# Tuning a minibinder against a Paenibacillus phosphotransferase

The target was a phosphotransferase from Paenibacillus.

Target sequence: MGANWDDESIAREALKQFPVHRERLVYLGKSDNVTFQVKTKQESLNYLMKLHYATKGSHSQKAVESELLWLEALAADTTLTVPSPVRNRDNGLTAELAINASRESIVVTLHRWVNGELLDREPTPGETRSLAQLMAALHKHAMEWDAPAGFAR

Starting binder: SEKEEIRKLAEEVADLQKKYNENKSEELKKKYLDKLAEFDLAFIKYAFKKGYSVRKIIEFLMKIVVYLVVFNGGDPELFEEGVEEFLEKN

Co-folded model of the target and the binder:
Amino acid sequence: MGANWDDESIAREALKQFPVHRERLVYLGKSDNVTFQVKTKQESLNYLMKLHYATKGSHSQKAVESELLWLEALAADTTLTVPSPVRNRDNGLTAELAINASRESIVVTLHRWVNGELLDREPTPGETRSLAQLMAALHKHAMEWDAPAGFAR
Amino acid sequence: SEKEEIRKLAEEVADLQKKYNENKSEELKKKYLDKLAEFDLAFIKYAFKKGYSVRKIIEFLMKIVVYLVVFNGGDPELFEEGVEEFLEKN
Repeated sequence: MGANWDDESIAREALKQFPVHRERLVYLGKSDNVTFQVKTKQESLNYLMKLHYATKGSHSQKAVESELLWLEALAADTTLTVPSPVRNRDNGLTAELAINASRESIVVTLHRWVNGELLDREPTPGETRSLAQLMAALHKHAMEWDAPAGFAR
Repeated sequence: SEKEEIRKLAEEVADLQKKYNENKSEELKKKYLDKLAEFDLAFIKYAFKKGYSVRKIIEFLMKIVVYLVVFNGGDPELFEEGVEEFLEKN
């Protein structure tokens, strides 16, 4: 099942707000968000784009920005490989795109691609333990990090 | 059942988070982090059995754990609600 062409058009337009040179968009799926892999000519320099359809109003956008602030802190404070955000051309964490056909603006985020996130097979017990160790490290950082004022959940 | 184990672990995590916020001792911190690790492992095993990819598991855990642990003043009720929402879908 391919990407919705409306979603792909949104992703293409939103990507102009970020400092990346895409070669191809690959639809990854739809759940709470629509996601794309952004492929570039450099295989090691791919990105994950999220279209945040569930966010409306300032509170929901603040929650998205708050998650991205935490990912930035993780990338700065640890050696963990996390999908850290790519800031837009105006140095903002999110992009907004006004959607035609009476939809309000949609919030879009871009993240560095983390290799090995997609697994089409059953994980080994070792892979399960590695993921659990990653999550434990994320929890520990979250517990000790001094979140900025106004951080929303 | 596996669902009931995850629910019990989530309740214990939430309870320990509340206790730690009331008394920030190293002893409570260790108990809380140890229980959280137990929860993560049980949740990850269950989600894999339900066919979730590594990416989806990470996204979900980051989403609900932000409610609980990131800020020492998290909302354990939202954490428990997020866990229950996942279990109801699966």

All structures and binding outcomes here are computational predictions, and none was measured.

## 1. K29L/F48M/I57K

This mutant was predicted to be very harmful to binding and could not be docked reliably. Binder K29 had formed a salt bridge with target E144, which leucine cannot do. Binder F48 and I57 had both rested against target L131, where a lysine may have been an unwelcome charge. The starting binder remained the working design.

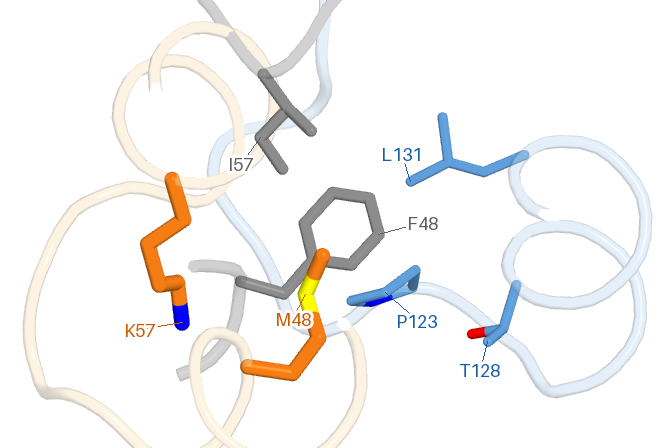
F48M and I57K near target P123, T128 and L131, with old side chains gray, new ones orange and target residues blue. The close-ups each come from a single predicted structure, whose polar contacts are dashed; a bond that most other predictions lack is treated as absent in the text.

## 2. I57V/V70T/F71Y

These swaps were predicted to be harmful, left the pose uncertain and were dropped. Binder V70 had nestled against target W70, A142 and W145, and binder F71 against target F151 and R153. Both replacements added hydroxyls, perhaps without partners, while I57V trimmed the side chain facing target L131.

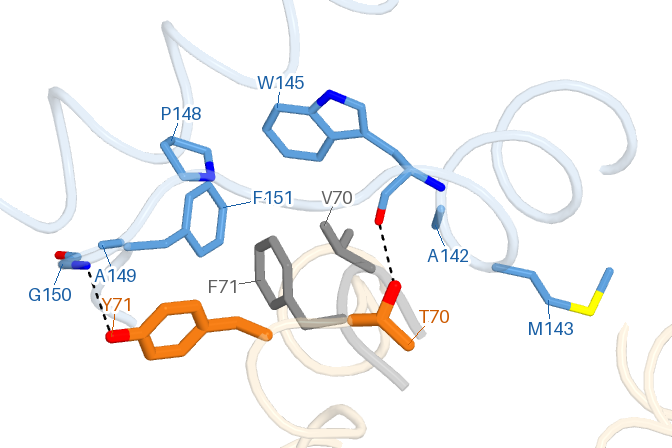
F71Y and V70T near target A142, M143, W145 and F151.

## 3. Y20M/I44R/F71H

The prediction for this mutant was severely harmful, with no dependable pose. Binder I44 had covered target L131 and A132, a nonpolar surface unlikely to suit arginine. The other swaps changed the rings lying against target M143 (binder Y20) and target F151 (binder F71), so blame could not be assigned.

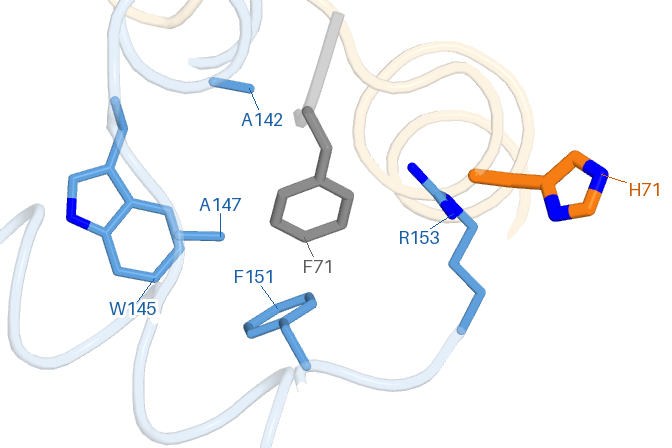
F71H, laid onto the earlier design's pose, near target W145, F151 and R153.

## 4. I44M/F48M

The paired methionines were predicted to be harmful, and the binder's placement became uncertain. Binder I44 and F48 had shared target L131. Methionine is also hydrophobic, so the branched and aromatic shapes may have mattered as well.

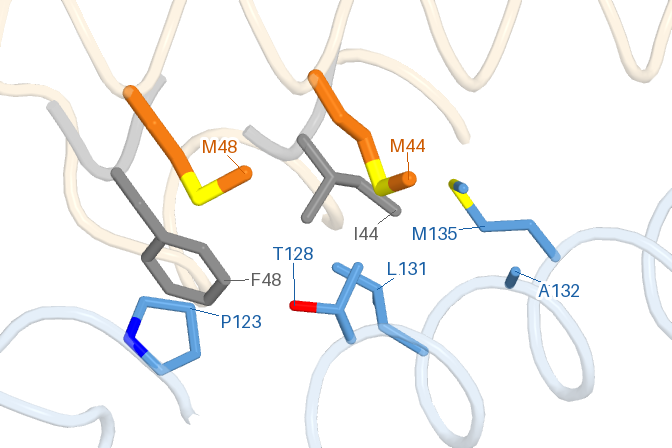
I44M and F48M near target P123, L131 and A132.

## 5. I58K/V69I

This pair was predicted to be helpful and became the working design. Binder K58 kept isoleucine's contact with target L131 and added a salt bridge to target E117. Lysine plausibly suited the spot because its hydrocarbon stem can pack while its tip reaches an acid. Binder I69 stayed on target A142, and binder L33 gained target K140.

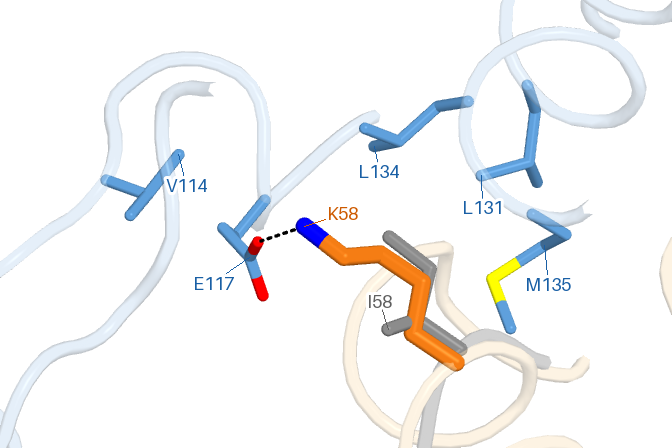
I58K near target E117, L131 and L134.

## 6. K29F/D40L/M62F

A strongly harmful effect was predicted for these swaps, and no trustworthy pose emerged. The first two removed the groups through which binder K29 paired with target E144 and binder D40 hydrogen-bonded to target H139. The third put a rigid ring where binder M62 had fitted among target W70, L71 and L138.

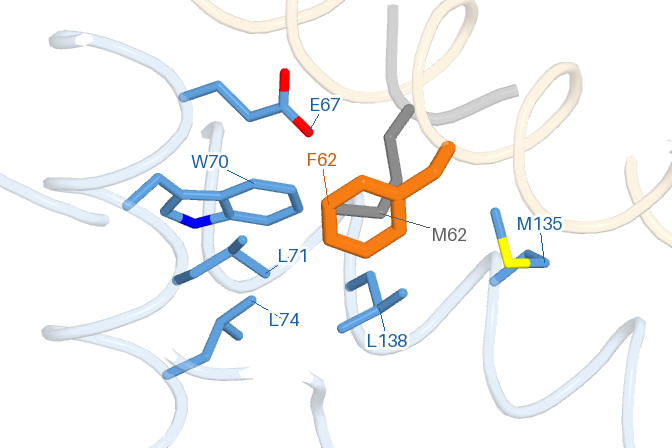
M62F near target W70, L71 and L138.

## 7. L36I/L41R/M62F

This mutant was predicted to be harmful and was set aside. Binder F62 kept target W70 and L71 but traded L138 for E67, suggesting a poorer fit than flexible methionine. Binder I36 still met target H139, whereas binder R41 only grazed target A132, where leucine had packed. Elsewhere, binder V70 gained contacts, while binder L33, V54 and R55 lost some.

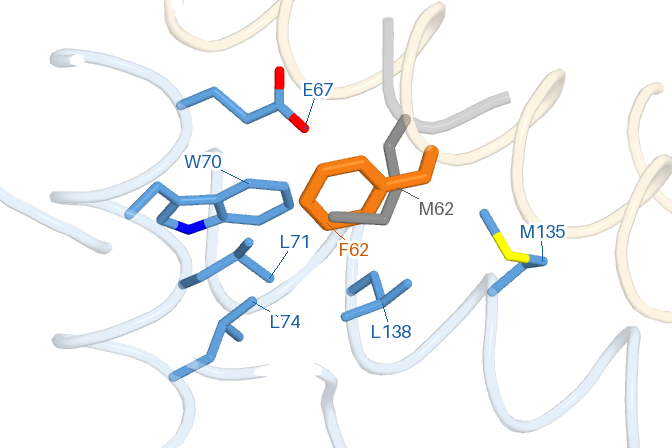
M62F near target E67, W70, L71 and L138.

## 8. D40L/F48Y/K63W

Together these were predicted to be highly harmful, leaving no reliable complex. Leucine could not replace binder D40's hydrogen bond to target H139, nor tryptophan binder K63's salt bridge to target D32. F48Y also added a hydroxyl to the ring lying on target P123 and L131.

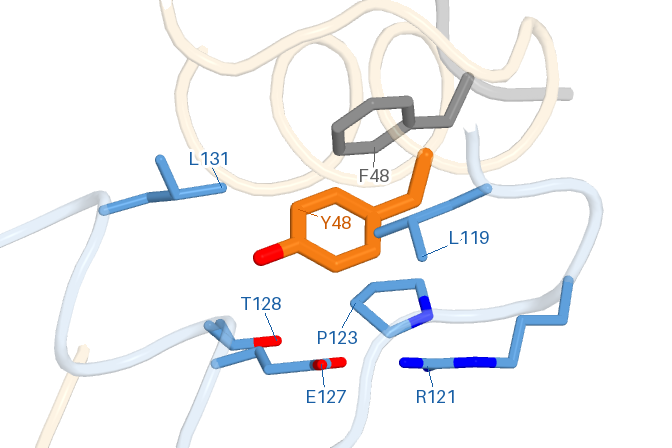
F48Y near target P123, T128 and L131.

## 9. L33M/E59K/F71Y

The combination was predicted to be harmful and was not kept. Reversing the charge of binder E59 broke its salt bridge with target K50, and binder Y71 lost the hold phenylalanine had on target F151 and R153. The bridge from binder K58 to target E117 also vanished. Binder M33 preserved leucine's contacts, making it the least obvious culprit.

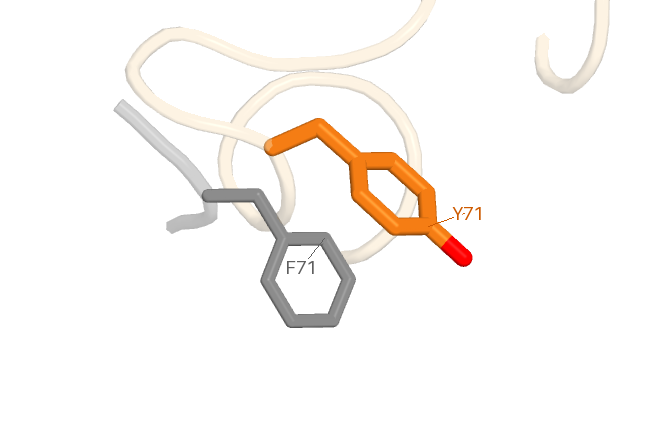
F71Y, with the old binder laid onto the new pose and no target residue close enough to draw.

## 10. L33V/D40Q/V65R

This mutant was predicted to be very harmful, and its docking was unresolved. Binder L33, D40 and V65 had all contacted target H139. Shortening the first, neutralizing the second and making the third long and charged probably disrupted the fit around that histidine.

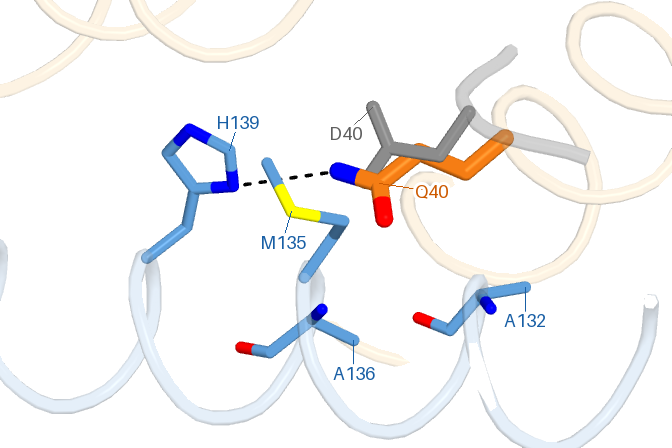
D40Q near target M135, A136 and H139.

## 11. K56E/E59D/Y67L

These swaps were predicted to be helpful and entered the working design. Binder D59 kept the salt bridge to target K50 with a shorter side chain. Binder E56 lost lysine's faint contact with target K30 and S31, and binder L67 merely brushed target E67 and R153, the latter formerly tyrosine's packing partner. The contacts did not explain the gain.

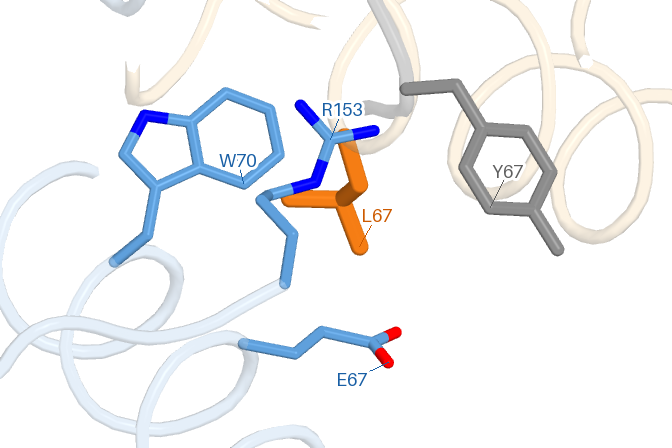
Y67L, with the old binder laid onto the new pose, near target E67, W70 and R153.

## 12. D40E/L61R/V70E

The predicted effect was severely harmful, with no settled pose. The swaps placed charges where binder L61 had packed on target M135 and binder V70 on target A142 and M143, probably at a cost in desolvation. D40E kept its charge but lengthened the side chain that had bonded to target H139.

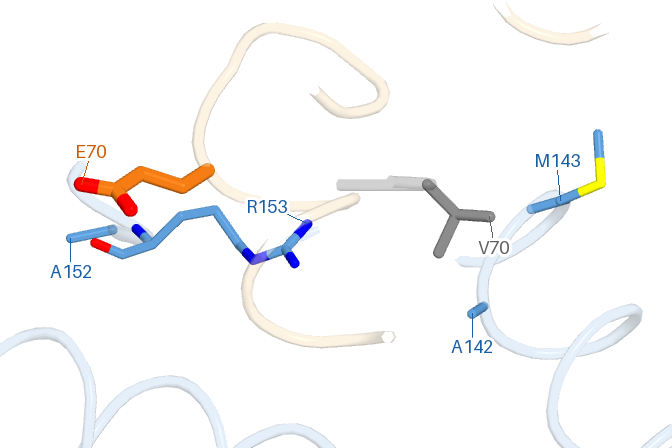
V70E, laid onto the earlier design's pose, near target A142, M143 and R153.

## 13. K8R/I64L/P76K

This mutant was predicted to be helpful and was carried forward. None of these binder positions touched the target consistently, before or after, so any benefit was presumably indirect, perhaps from removing a proline from helix 4. Binder D40 gained target M135 and binder V70 gained target W70. Binder M62 exchanged target L71 for P83, and binder F71 left target F151.

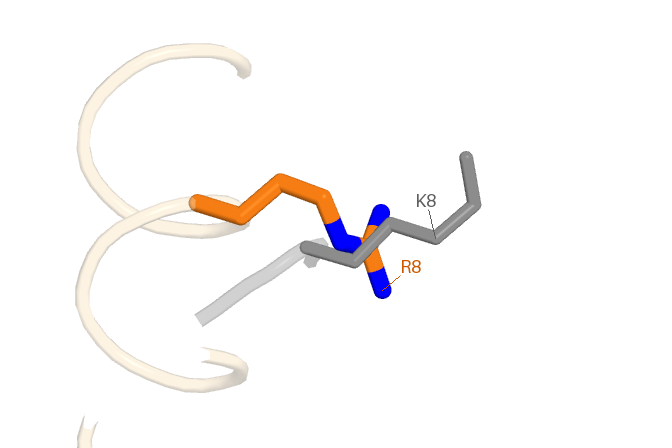
K8R, with no target residue close enough to draw.

## 14. D40A/L78M/K89E

Predictions rated this set as highly harmful and gave no credible pose. Alanine removed the carboxylate through which binder D40 had bonded to target H139. Binder L78 and K89 had only skimmed the target, although K89E may have brought an acid close to target D32.

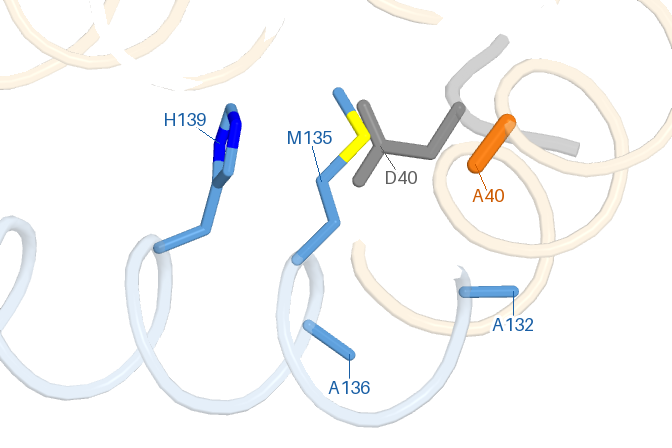
D40A near target M135, A136 and H139.

## 15. D59E/V65I/K89R

This mutant was predicted to be harmless but no real improvement, so the working design stood. Binder E59 still paired with target K50, binder I65 added target L138 to W70 and H139, and binder R89 bridged to target D32. Losses elsewhere may have offset these gains, as binder I57 left target L131 and binder I69 left target M143.

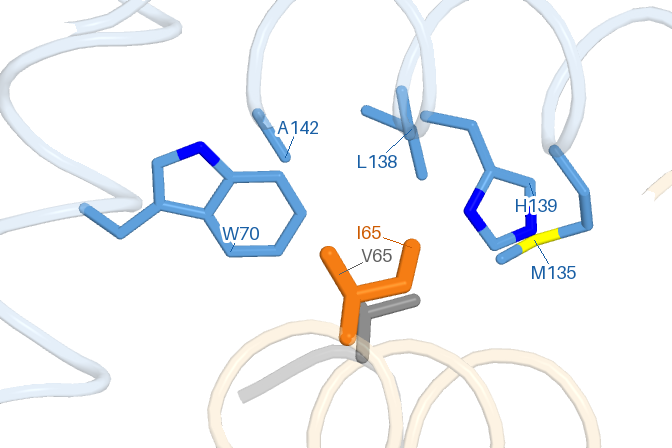
V65I near target W70, L138 and H139.

## 16. Y46F/I57V/E80K

These swaps were predicted to be helpful and were kept. Binder V57 held target L131 as isoleucine had, binder positions 46 and 80 made no lasting target contact, and binder M62 regained target L71. That hardly explained the gain, but it suggested that I57V had not been the main problem in mutant 2.

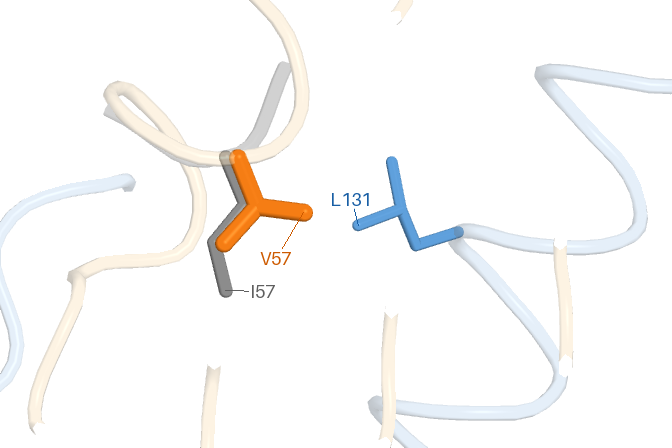
I57V beside target L131.

## The final design

Mutant 16 was the best overall, with a confidently modelled interface and far better predicted binding than the start. It combined the swaps of mutants 5, 11, 13 and 16.

Final binder: SEKEEIRRLAEEVADLQKKYNENKSEELKKKYLDKLAEFDLAFIKFAFKKGYSVREVKDFLMKLVVLLIVFNGGDKELFKEGVEEFLEKN

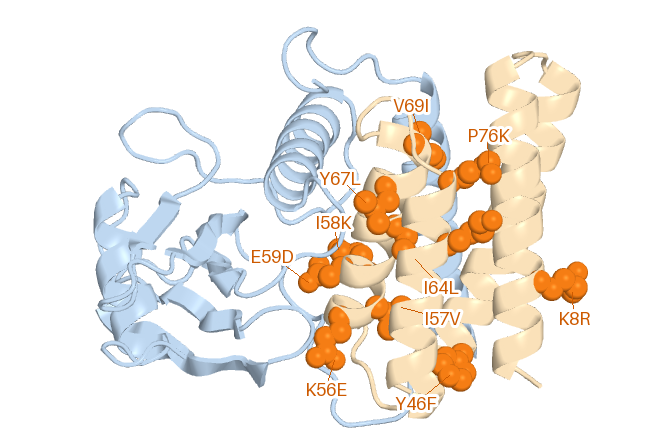
The final complex, with the target pale blue, the binder pale orange and side chains that differ from the start as orange spheres.

## What the target wants

The predictions favored a hydrophobic face on binder helices 2 and 3. Binder I44, F48, V57 and L61 covered the target from P123 to M135. Binder M62, V65, V66 and V70 gathered around target W70, with methionine preferred to phenylalanine at 62. Binder Y20, Y32, L33 and I69 lay against target M143.

Around that face, they favored matched charges: lysines at binder 29, 58 and 63 for target E144, E117 and D32, and either acid at binder 59 for target K50. They also favored keeping binder D40 against target H139, since every mutant that replaced it fared far worse.

The predictions argued against charges at binder 44, 57, 61, 65 and 70, and against replacing binder F48 or F71. Because swaps always came in groups, each of these preferences remains an inference.